# Nanobody mutations against a methionine sulfoxide reductase

The target is peptide-methionine (R)-S-oxide reductase from Maritalea, or possibly one domain of it.

Target sequence: MSKTSNTQKSEQDWRRELGELEYHVLRQKGTERAFSHPYNDQQAQGQYVCKGCGAPLFSSTHKYESGSGWPSFFDEAPESAVELQVQRTFFARKLEIVCAACQSHIGHMFEDGPQPTGKRYCTNGTALSFVPQPEDD

Starting nanobody, numbered sequentially along the chain: QVQLQESGGGLVQPGGSLRLSCIASGRTLEIYILGWFRQVPGKERTFVSGINWLLGSTYYVNSVKGRFTISRDRAKNTVYLQMNSLKPEDTAVYYCAADLYLSSEDYWGQGTQVTVSS

Co-folded model of the target and the binder:
């Protein structure tokens, strides 16, 4: 899928275009196992966009090692499509990360992150695509 | 999914001490906060104490600050609640509870009775 403007896809379209795990995570609010996705260990420079629609979500400049086993960011990309929705308040507030452009599930945000924001955006690597920073400039 | 098993409840005199334990099993790497609630018959379960599983930050309800200490042993998948200077008002069933990073499900133990009476 090369067009980000196709944000009104049917679930049948999503199933046809996504792999099984991707559909489970993005559309059915599934969770990949901790320590299972290569983005957890990725240090390359670039941008992380929504796997479903390509909307900007996170930047490598905000990525950090949390020890949690999921790719973690302490802030959003500039002009990101990140939308935070209250999921529940059990011990502490837990917010769902949703892509505002296509409404796909990305992960959760917690307030146990590092300075300067105090936030940890905990993401499924399966819900992200990586766009490398150009090397020739 | 996570399973929780409490132990350490019992009968104690006012001013006494008890130590509760809770062993977690299953997808324990996915635990966000593990801790304790308590319930008096006829009332809702109320928060007592919690610990951030990864970072070790602790949380307490005001009525137990200075008397109760929560701690964890990640190698044993166990959380402890050291309860000192116990009062009759601490009498309740104590439940271990877990909140996972990416699940909306509540995980609870079976509960252990703590009774503080002279």
């Amino acid at each position: 899928m090369s067009k980000t403007s196709n944000t009104q896809k049917s679930e049948q379209d999503w199933r046809r275009e996504l792999g099984e795990l991707e559909y489970h995570v993005l559309r059915q609010k599934g969770t990949e196992r901790a320590f299972s996705h290569p983005y957890n260990d990725q240090q390359a420079q670039g941008q992380y966009v929504c796997k479903g629609c390509g909307a900007p979500l996170f930047s490598s400049t905000h990525k950090y090692e949390s020890g949690s086993g999921w790719p973690s960011f302490f802030d959003e990309a500039p002009e990101s499509a990140v939308e935070l929705q209250v999921q529940r308040t059990f011990f502490a507030r837990k917010l769902e990360i949703v892509c505002a452009a296509c409404q796909s599930h990305i992960g959760h945000m917690f307030e146990d992150g590092p300075q300067p924001t105090g936030k940890r955006y905990c993401t499924n690597g399966t819900a992200l695509s990586f766009v490398p920073q150009p090397e020739d400039d | 999914q996570v399973q929780l098993q409490e132990s350490g409840g019992g009968l104690v005199q006012p001013g006494g001490s008890l130590r509760l334990s809770c062993i977690a099993s299953g997808r324990t790497l996915e635990i966000y906060i593990l801790g304790w609630f308590r319930q008096v018959p006829g009332k809702e379960r109320t928060f007592v104490s919690g610990i951030n599983w990864l970072l070790g930050s602790t949380y307490y309800v005001n009525s137990v600050k200075g008397r109760f200490t929560i701690s964890r042993d990640r190698a044993k998948n166990t959380v402890y609640l050291q309860m000192n200077s116990l009062k009759p008002e601490d009498t309740a069933v104590y439940y271990c509870a877990a909140d996972l990073y990416l699940s909306s499900e509540d995980y609870w133990g079976q509960g252990t009775q703590v009774t503080v009476s002279s």

Every structure and outcome here comes from computational prediction, not from measurement.

## CDR1 and CDR3 around target R33 and W70

Candidate 1 changes the binder's R to Y at position 27, L to D at 29 and L to Q at 102. R27 lies against the target's like-charged R33, L29 against its F35, and L102 against its T31, W70 and H108. What happens to binding?

Prediction: Binding increases, and this becomes the working design. Y27 still meets R33, while D29 only grazes the target. Q102 hydrogen-bonds to target H108 and the C122 backbone, and its own backbone bonds to T31. Reduced repulsion and new hydrogen bonds could both help, but their effects cannot be separated.

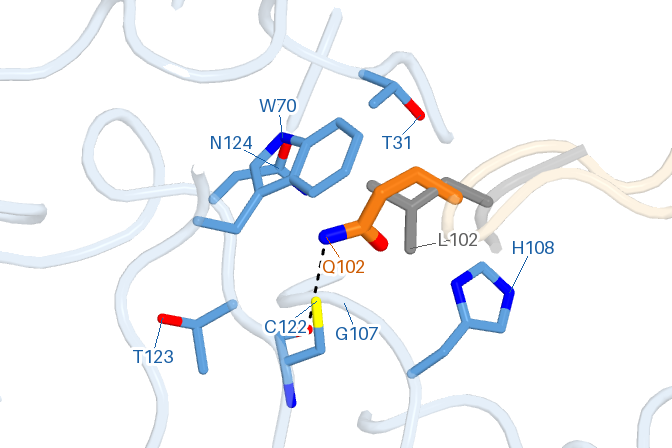
L to Q at position 102, with the old side chain gray, the new one orange and target residues, including T31, W70, H108 and C122, blue. Dashes in these pictures mark polar contacts in a single prediction; the text goes by what most predictions agree on, which may be fewer bonds.

Candidate 2 changes E to I at position 30, N to F at 52 and A to T at 97. E30 forms a salt bridge with target R33 and a hydrogen bond to the A34 backbone. N52, in CDR2, bonds to target D112, and A97 rests on target F90 and F91. How does binding shift, if at all?

Prediction: It shifts downward. I30 keeps only a contact with W70, F52 has no stable partner, and T97 touches just F91. Replacing polar anchors with hydrophobic groups probably contributes.

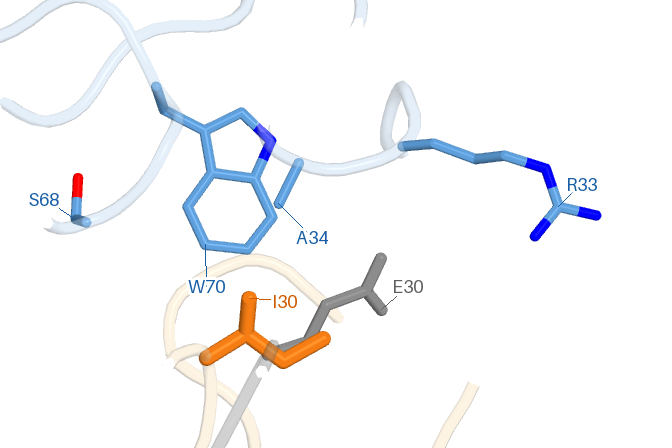
E to I at position 30, near target R33, A34 and W70.

Candidate 3 changes G to A at position 35 in CDR1, where the glycine grazes target F91. Does recognition improve?

Prediction: No, recognition worsens greatly, and no reliable complex emerges. Glycine may permit a local shape that alanine disturbs, but there are no dependable contacts to explain the result.

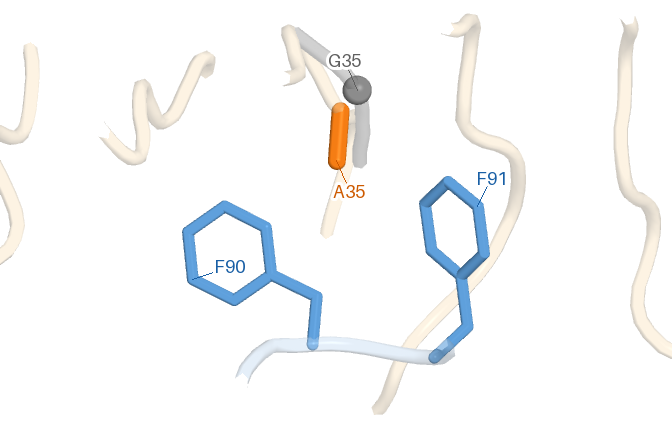
G to A at position 35, near target F90 and F91.

Candidate 4 changes Y to E at position 101 in CDR3. Y101 lies against target S68, W70, F110 and R120. What happens to binding?

Prediction: Binding increases greatly, and E101 joins the working design. It stays against W70 and F110, forms a salt bridge with R120 and bonds through its backbone to target H108, though Q102 loses its bond to T31. A smaller polar side chain able to pair with R120 seems to suit this site better than a ring.

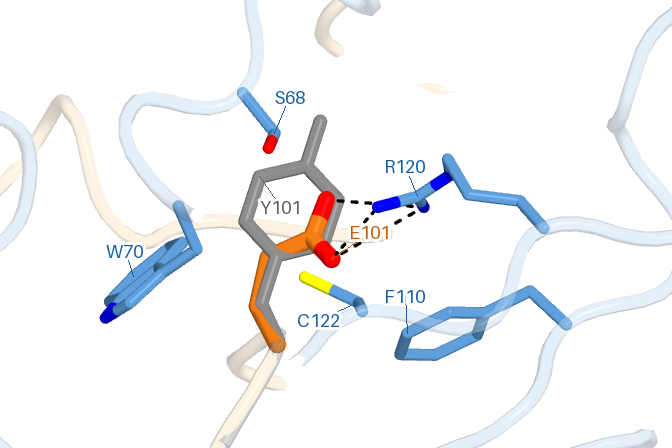
Y to E at position 101, among target W70, F110 and R120.

Candidate 5 changes E to D at position 30, I to K at 33 and Q back to L at 102. E30 pairs with target R33 and touches A34 and W70, I33 rests on target F91, and Q102 bonds to target H108 and C122. Does binding shift?

Prediction: It shifts far downward. D30 keeps the salt bridge, and K33 still meets F91. L102 fills its pocket but cannot make side-chain hydrogen bonds, and E101 slips off target F110. Lost bonds or a charge beside the F91 ring could be responsible.

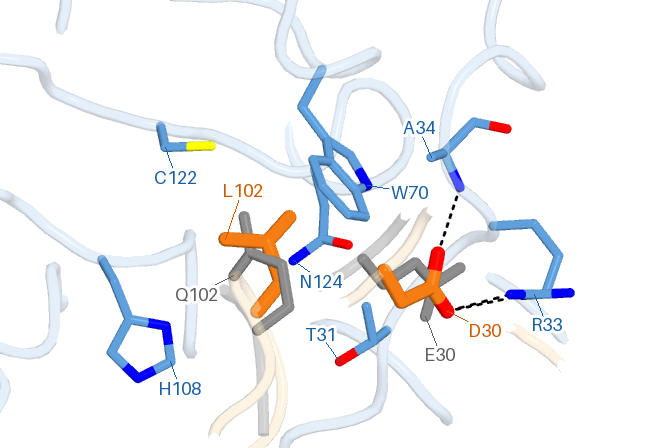
Q to L at position 102 and E to D at 30, with target R33, W70, H108 and C122.

## The contacts around target F90, F91 and H108

Candidate 6 changes G to W at position 35, A to L at 98 and Q to F at 102. G35 and A98 sit lightly against the target's F90–F91 patch, while Q102 bonds to target H108 and C122. Is the target recognized better?

Prediction: No, recognition is much poorer, and the complex cannot be modelled with confidence. Every mutation adds bulk, so crowding is plausible, but none can be singled out.

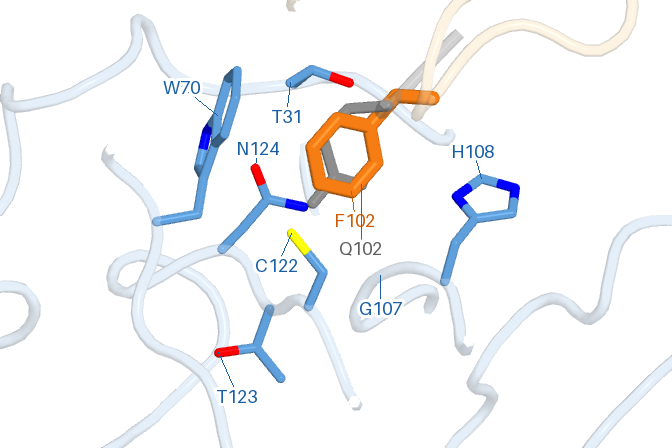
Q to F at position 102, near target W70, H108 and C122.

Candidate 7 changes Y to S at position 107 in CDR3, where the tyrosine brushes target F90. What happens to binding?

Prediction: Binding stays about the same, and the working design keeps Y107. S107 makes no lasting contact with the target, which suggests the ring contributes little.

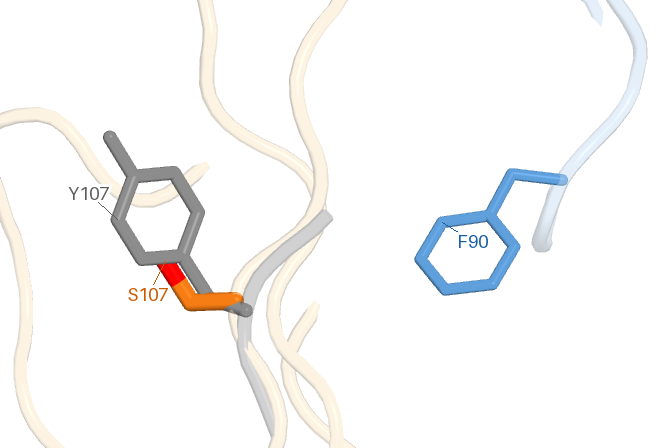
Y to S at position 107, beside target F90.

Candidate 8 changes Y back to R at position 27, Y to L at 32 and Q to N at 102. Y27 leans on target R33, Y32 on target F110, and Q102 bonds to target H108 and C122. How does binding shift, if at all?

Prediction: It shifts far downward. R27 has no steady partner, and L32 only skims F110 and target K94. N102 keeps the H108 bond but loses the one to C122, while CDR2 lets go of target D112 and G67. New hydrogen bonds to target Q87 and T89 apparently fail to offset these scattered losses.

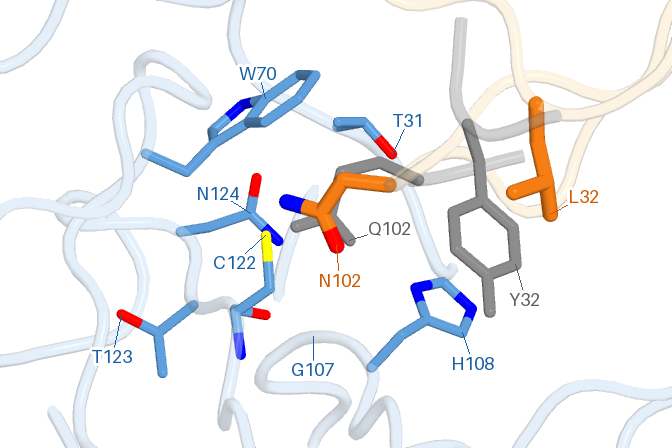
Q to N at position 102 and Y to L at 32, with target T31, W70, H108 and C122.

Candidate 9 changes G to Y at position 50 in CDR2, where the glycine hardly reaches target F91. Does recognition improve?

Prediction: No, recognition is essentially unaffected, and G50 stays. Y50 does settle against F91, but that ring is already flanked by binder I33, F37 and F47, so more contact may add little.

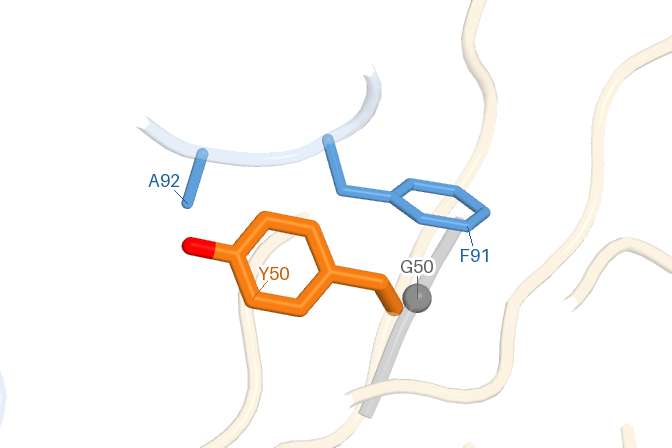
G to Y at position 50, near target F91 and A92.

Candidate 10 changes G to V at position 35, N to R at 52 and D to L at 99. G35 grazes target F91, N52 bonds to target D112, and D99 hydrogen-bonds to the backbone of target F90 and F91. What happens to binding?

Prediction: Binding decreases. R52 forms a salt bridge with D112 but approaches the like-charged target R120. L99 touches target T89 and F91 without the backbone bonds, and binder A97 leaves F90. Repulsion and lost bonds are both plausible costs. V35 fits against F91, so lack of room alone does not explain the earlier alanine result.

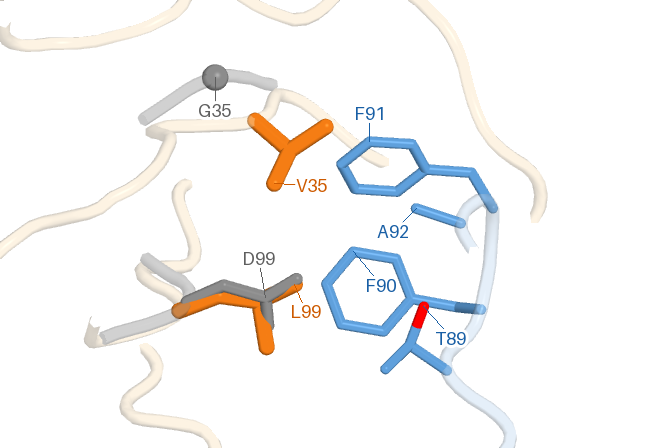
D to L at position 99 and G to V at 35, near target T89, F90 and F91.

## The polar contacts and their neighbors

Candidate 11 changes only E to D at position 30. E30 pairs with target R33, bonds to the A34 backbone and touches A34 and W70. Does binding shift?

Prediction: It shifts downward. D30 retains only the W70 contact. Aspartate has the same charge but is one carbon shorter, and probably reaches this site less well. It kept the salt bridge in candidate 5, so that pairing seems possible but less dependable.

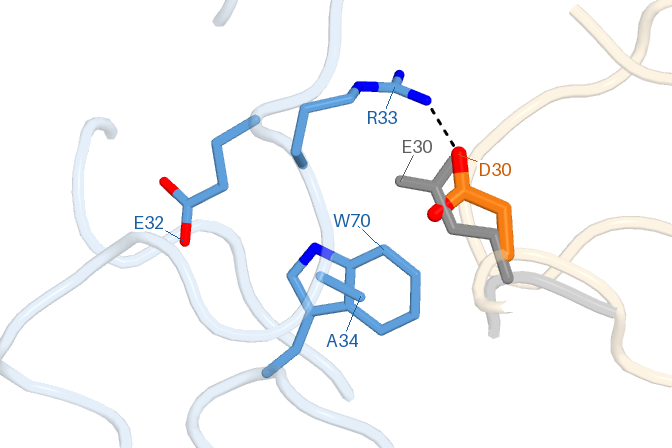
E to D at position 30, near target R33, A34 and W70.

Candidate 12 changes D to Y at position 99. D99 lies against target F90 and F91 and bonds to their backbone. Is the target recognized better?

Prediction: No, recognition worsens sharply. Y99 contacts target T89, F91 and K94 and bonds to the R93 backbone. As with leucine, however, the original bonds disappear and binder A97 loses F90. A compact carboxylate likely fits this loop better than a bulkier group.

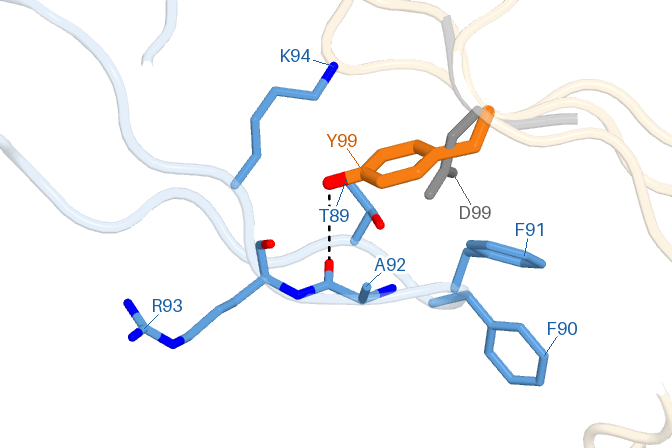
D to Y at position 99, beside target T89 through K94.

Candidate 13 changes E to D at position 30, I to K at 33 and E back to Y at 101. E30 and E101 form salt bridges with target R33 and R120, respectively, and I33 rests on target F91. What happens to binding?

Prediction: Binding decreases greatly, with no trustworthy bound arrangement. D30 and Y101 each fare worse than glutamate in single-mutation comparisons, so both probably contribute. The share due to K33 is unknown.

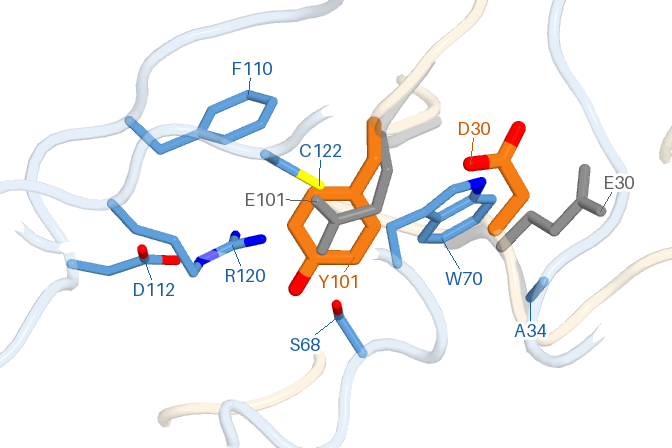
E to Y at position 101 and E to D at 30, with target A34, W70, F110 and R120.

Candidate 14 changes Y to V at position 32, I to M at 33 and G to V at 35. Y32 contacts target F110, I33 rests on target F91, and G35 skims that same ring. How does binding shift, if at all?

Prediction: It shifts far downward, and the nanobody sits differently on the target. V35 meets F91, but V32 and M33 find no stable partners. Despite new CDR3 hydrogen bonds, the links from E30 to target R33 and N52 to target D112 break. This stretch of CDR1 may help orient the whole binder.

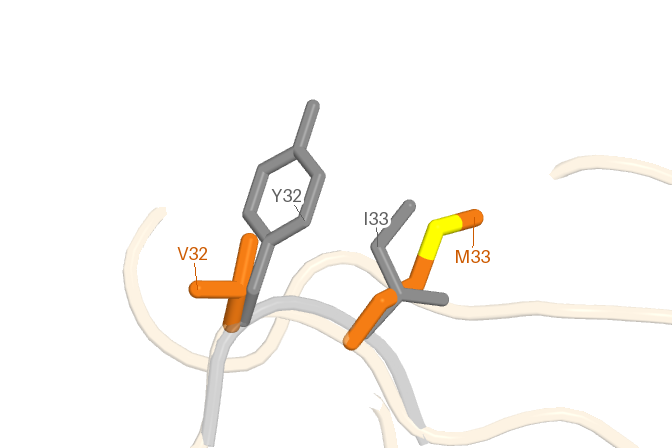
Y to V at position 32 and I to M at 33, with the old binder overlaid on the new pose and no target residue close enough to draw.

Candidate 15 changes E to N at position 101, Q to H at 102 and D to I at 106. E101 pairs with target R120, Q102 bonds to target H108 and C122, and D106 lies against target F90. Does recognition improve?

Prediction: Yes, recognition improves, and all three mutations enter the working design. N101 hydrogen-bonds to R120, so a negative charge appears dispensable there. H102 keeps a bond to H108 and nestles among target T31, W70, G107 and C122. I106 lays a hydrophobic side chain across F90 and F91, although D99 loses F90. Better packing may explain the gain, which belongs to the set as a whole.

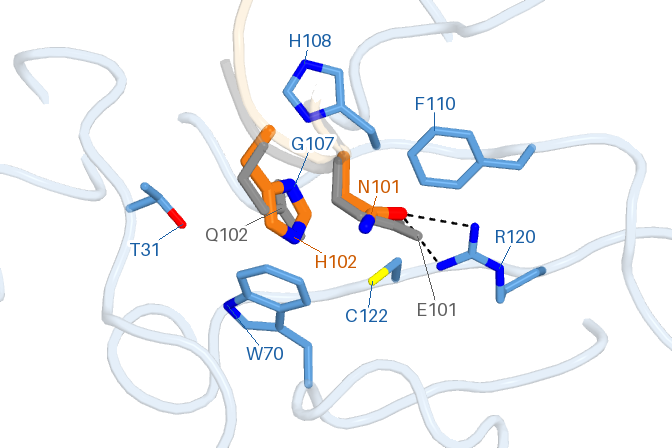
Q to H at position 102 and E to N at 101, among target W70, H108, F110 and R120.

Candidate 16 changes I to Y at position 33, L to K at 55 and H to S at 102. I33 touches target F91, L55 in CDR2 touches target D112, and H102 fills the pocket beside target H108. What happens to binding?

Prediction: Binding decreases greatly, and no convincing complex forms. Serine may leave the pocket underfilled, or tyrosine may crowd F91, but neither idea can be checked without a reliable structure.

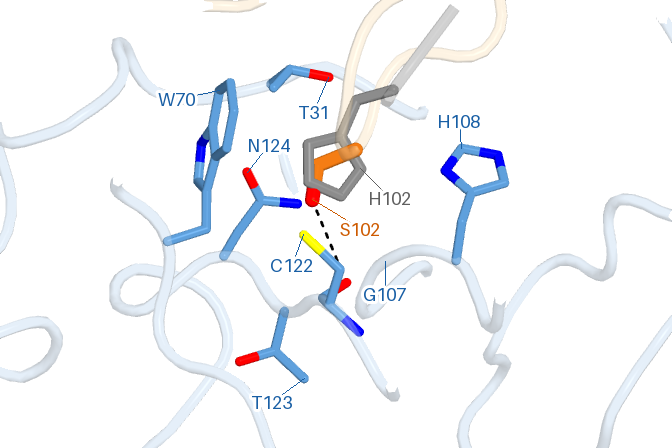
H to S at position 102, near target T31, W70, H108 and C122.

## The whole interface

Candidate 15 is the best design overall, carrying Y27, D29, N101, H102 and I106. Its interface is modelled with confidence, and its predicted binding is far better than that of the starting nanobody.

Final sequence: QVQLQESGGGLVQPGGSLRLSCIASGYTDEIYILGWFRQVPGKERTFVSGINWLLGSTYYVNSVKGRFTISRDRAKNTVYLQMNSLKPEDTAVYYCAADLNHSSEIYWGQGTQVTVSS

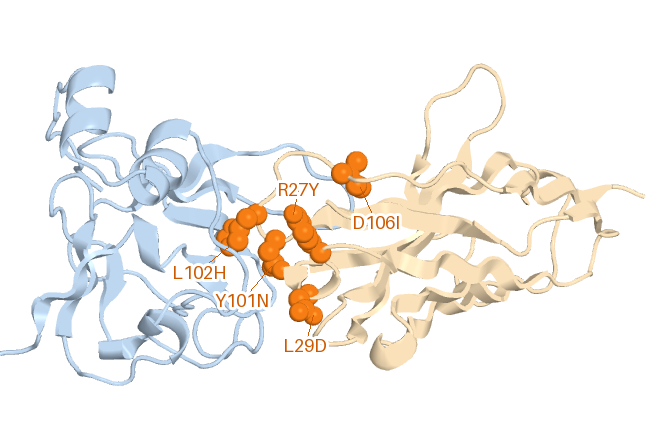
The final complex, with the target pale blue, the binder pale orange and side chains that differ from the start shown as orange spheres.

Around target W70, the predictions favor polar side chains that also pack well. Binder position 101 suits glutamate or asparagine facing target R120. Position 102 holds glutamine or histidine in the better designs, with a hydrogen bond to target H108. At target R33, they favor the reach of binder E30, with an uncharged Y27 nearby.

At target F90 and F91, they favor a hydrophobic surround of binder I33, F37, F47, A97 and I106. Binder D99 is worth keeping beside this patch, and in the final model it pairs with target K94. Binder Y32 against target F110 and N52 against target D112 complete the interface, though their support comes only from combined mutations.

The predictions argue against shortening E30, putting a ring at 101, enlarging D99 or replacing G35, where even alanine fares poorly. Tyrosine at 50 and serine at 107 make little difference, and an added contact alone is no assurance of stronger predicted binding.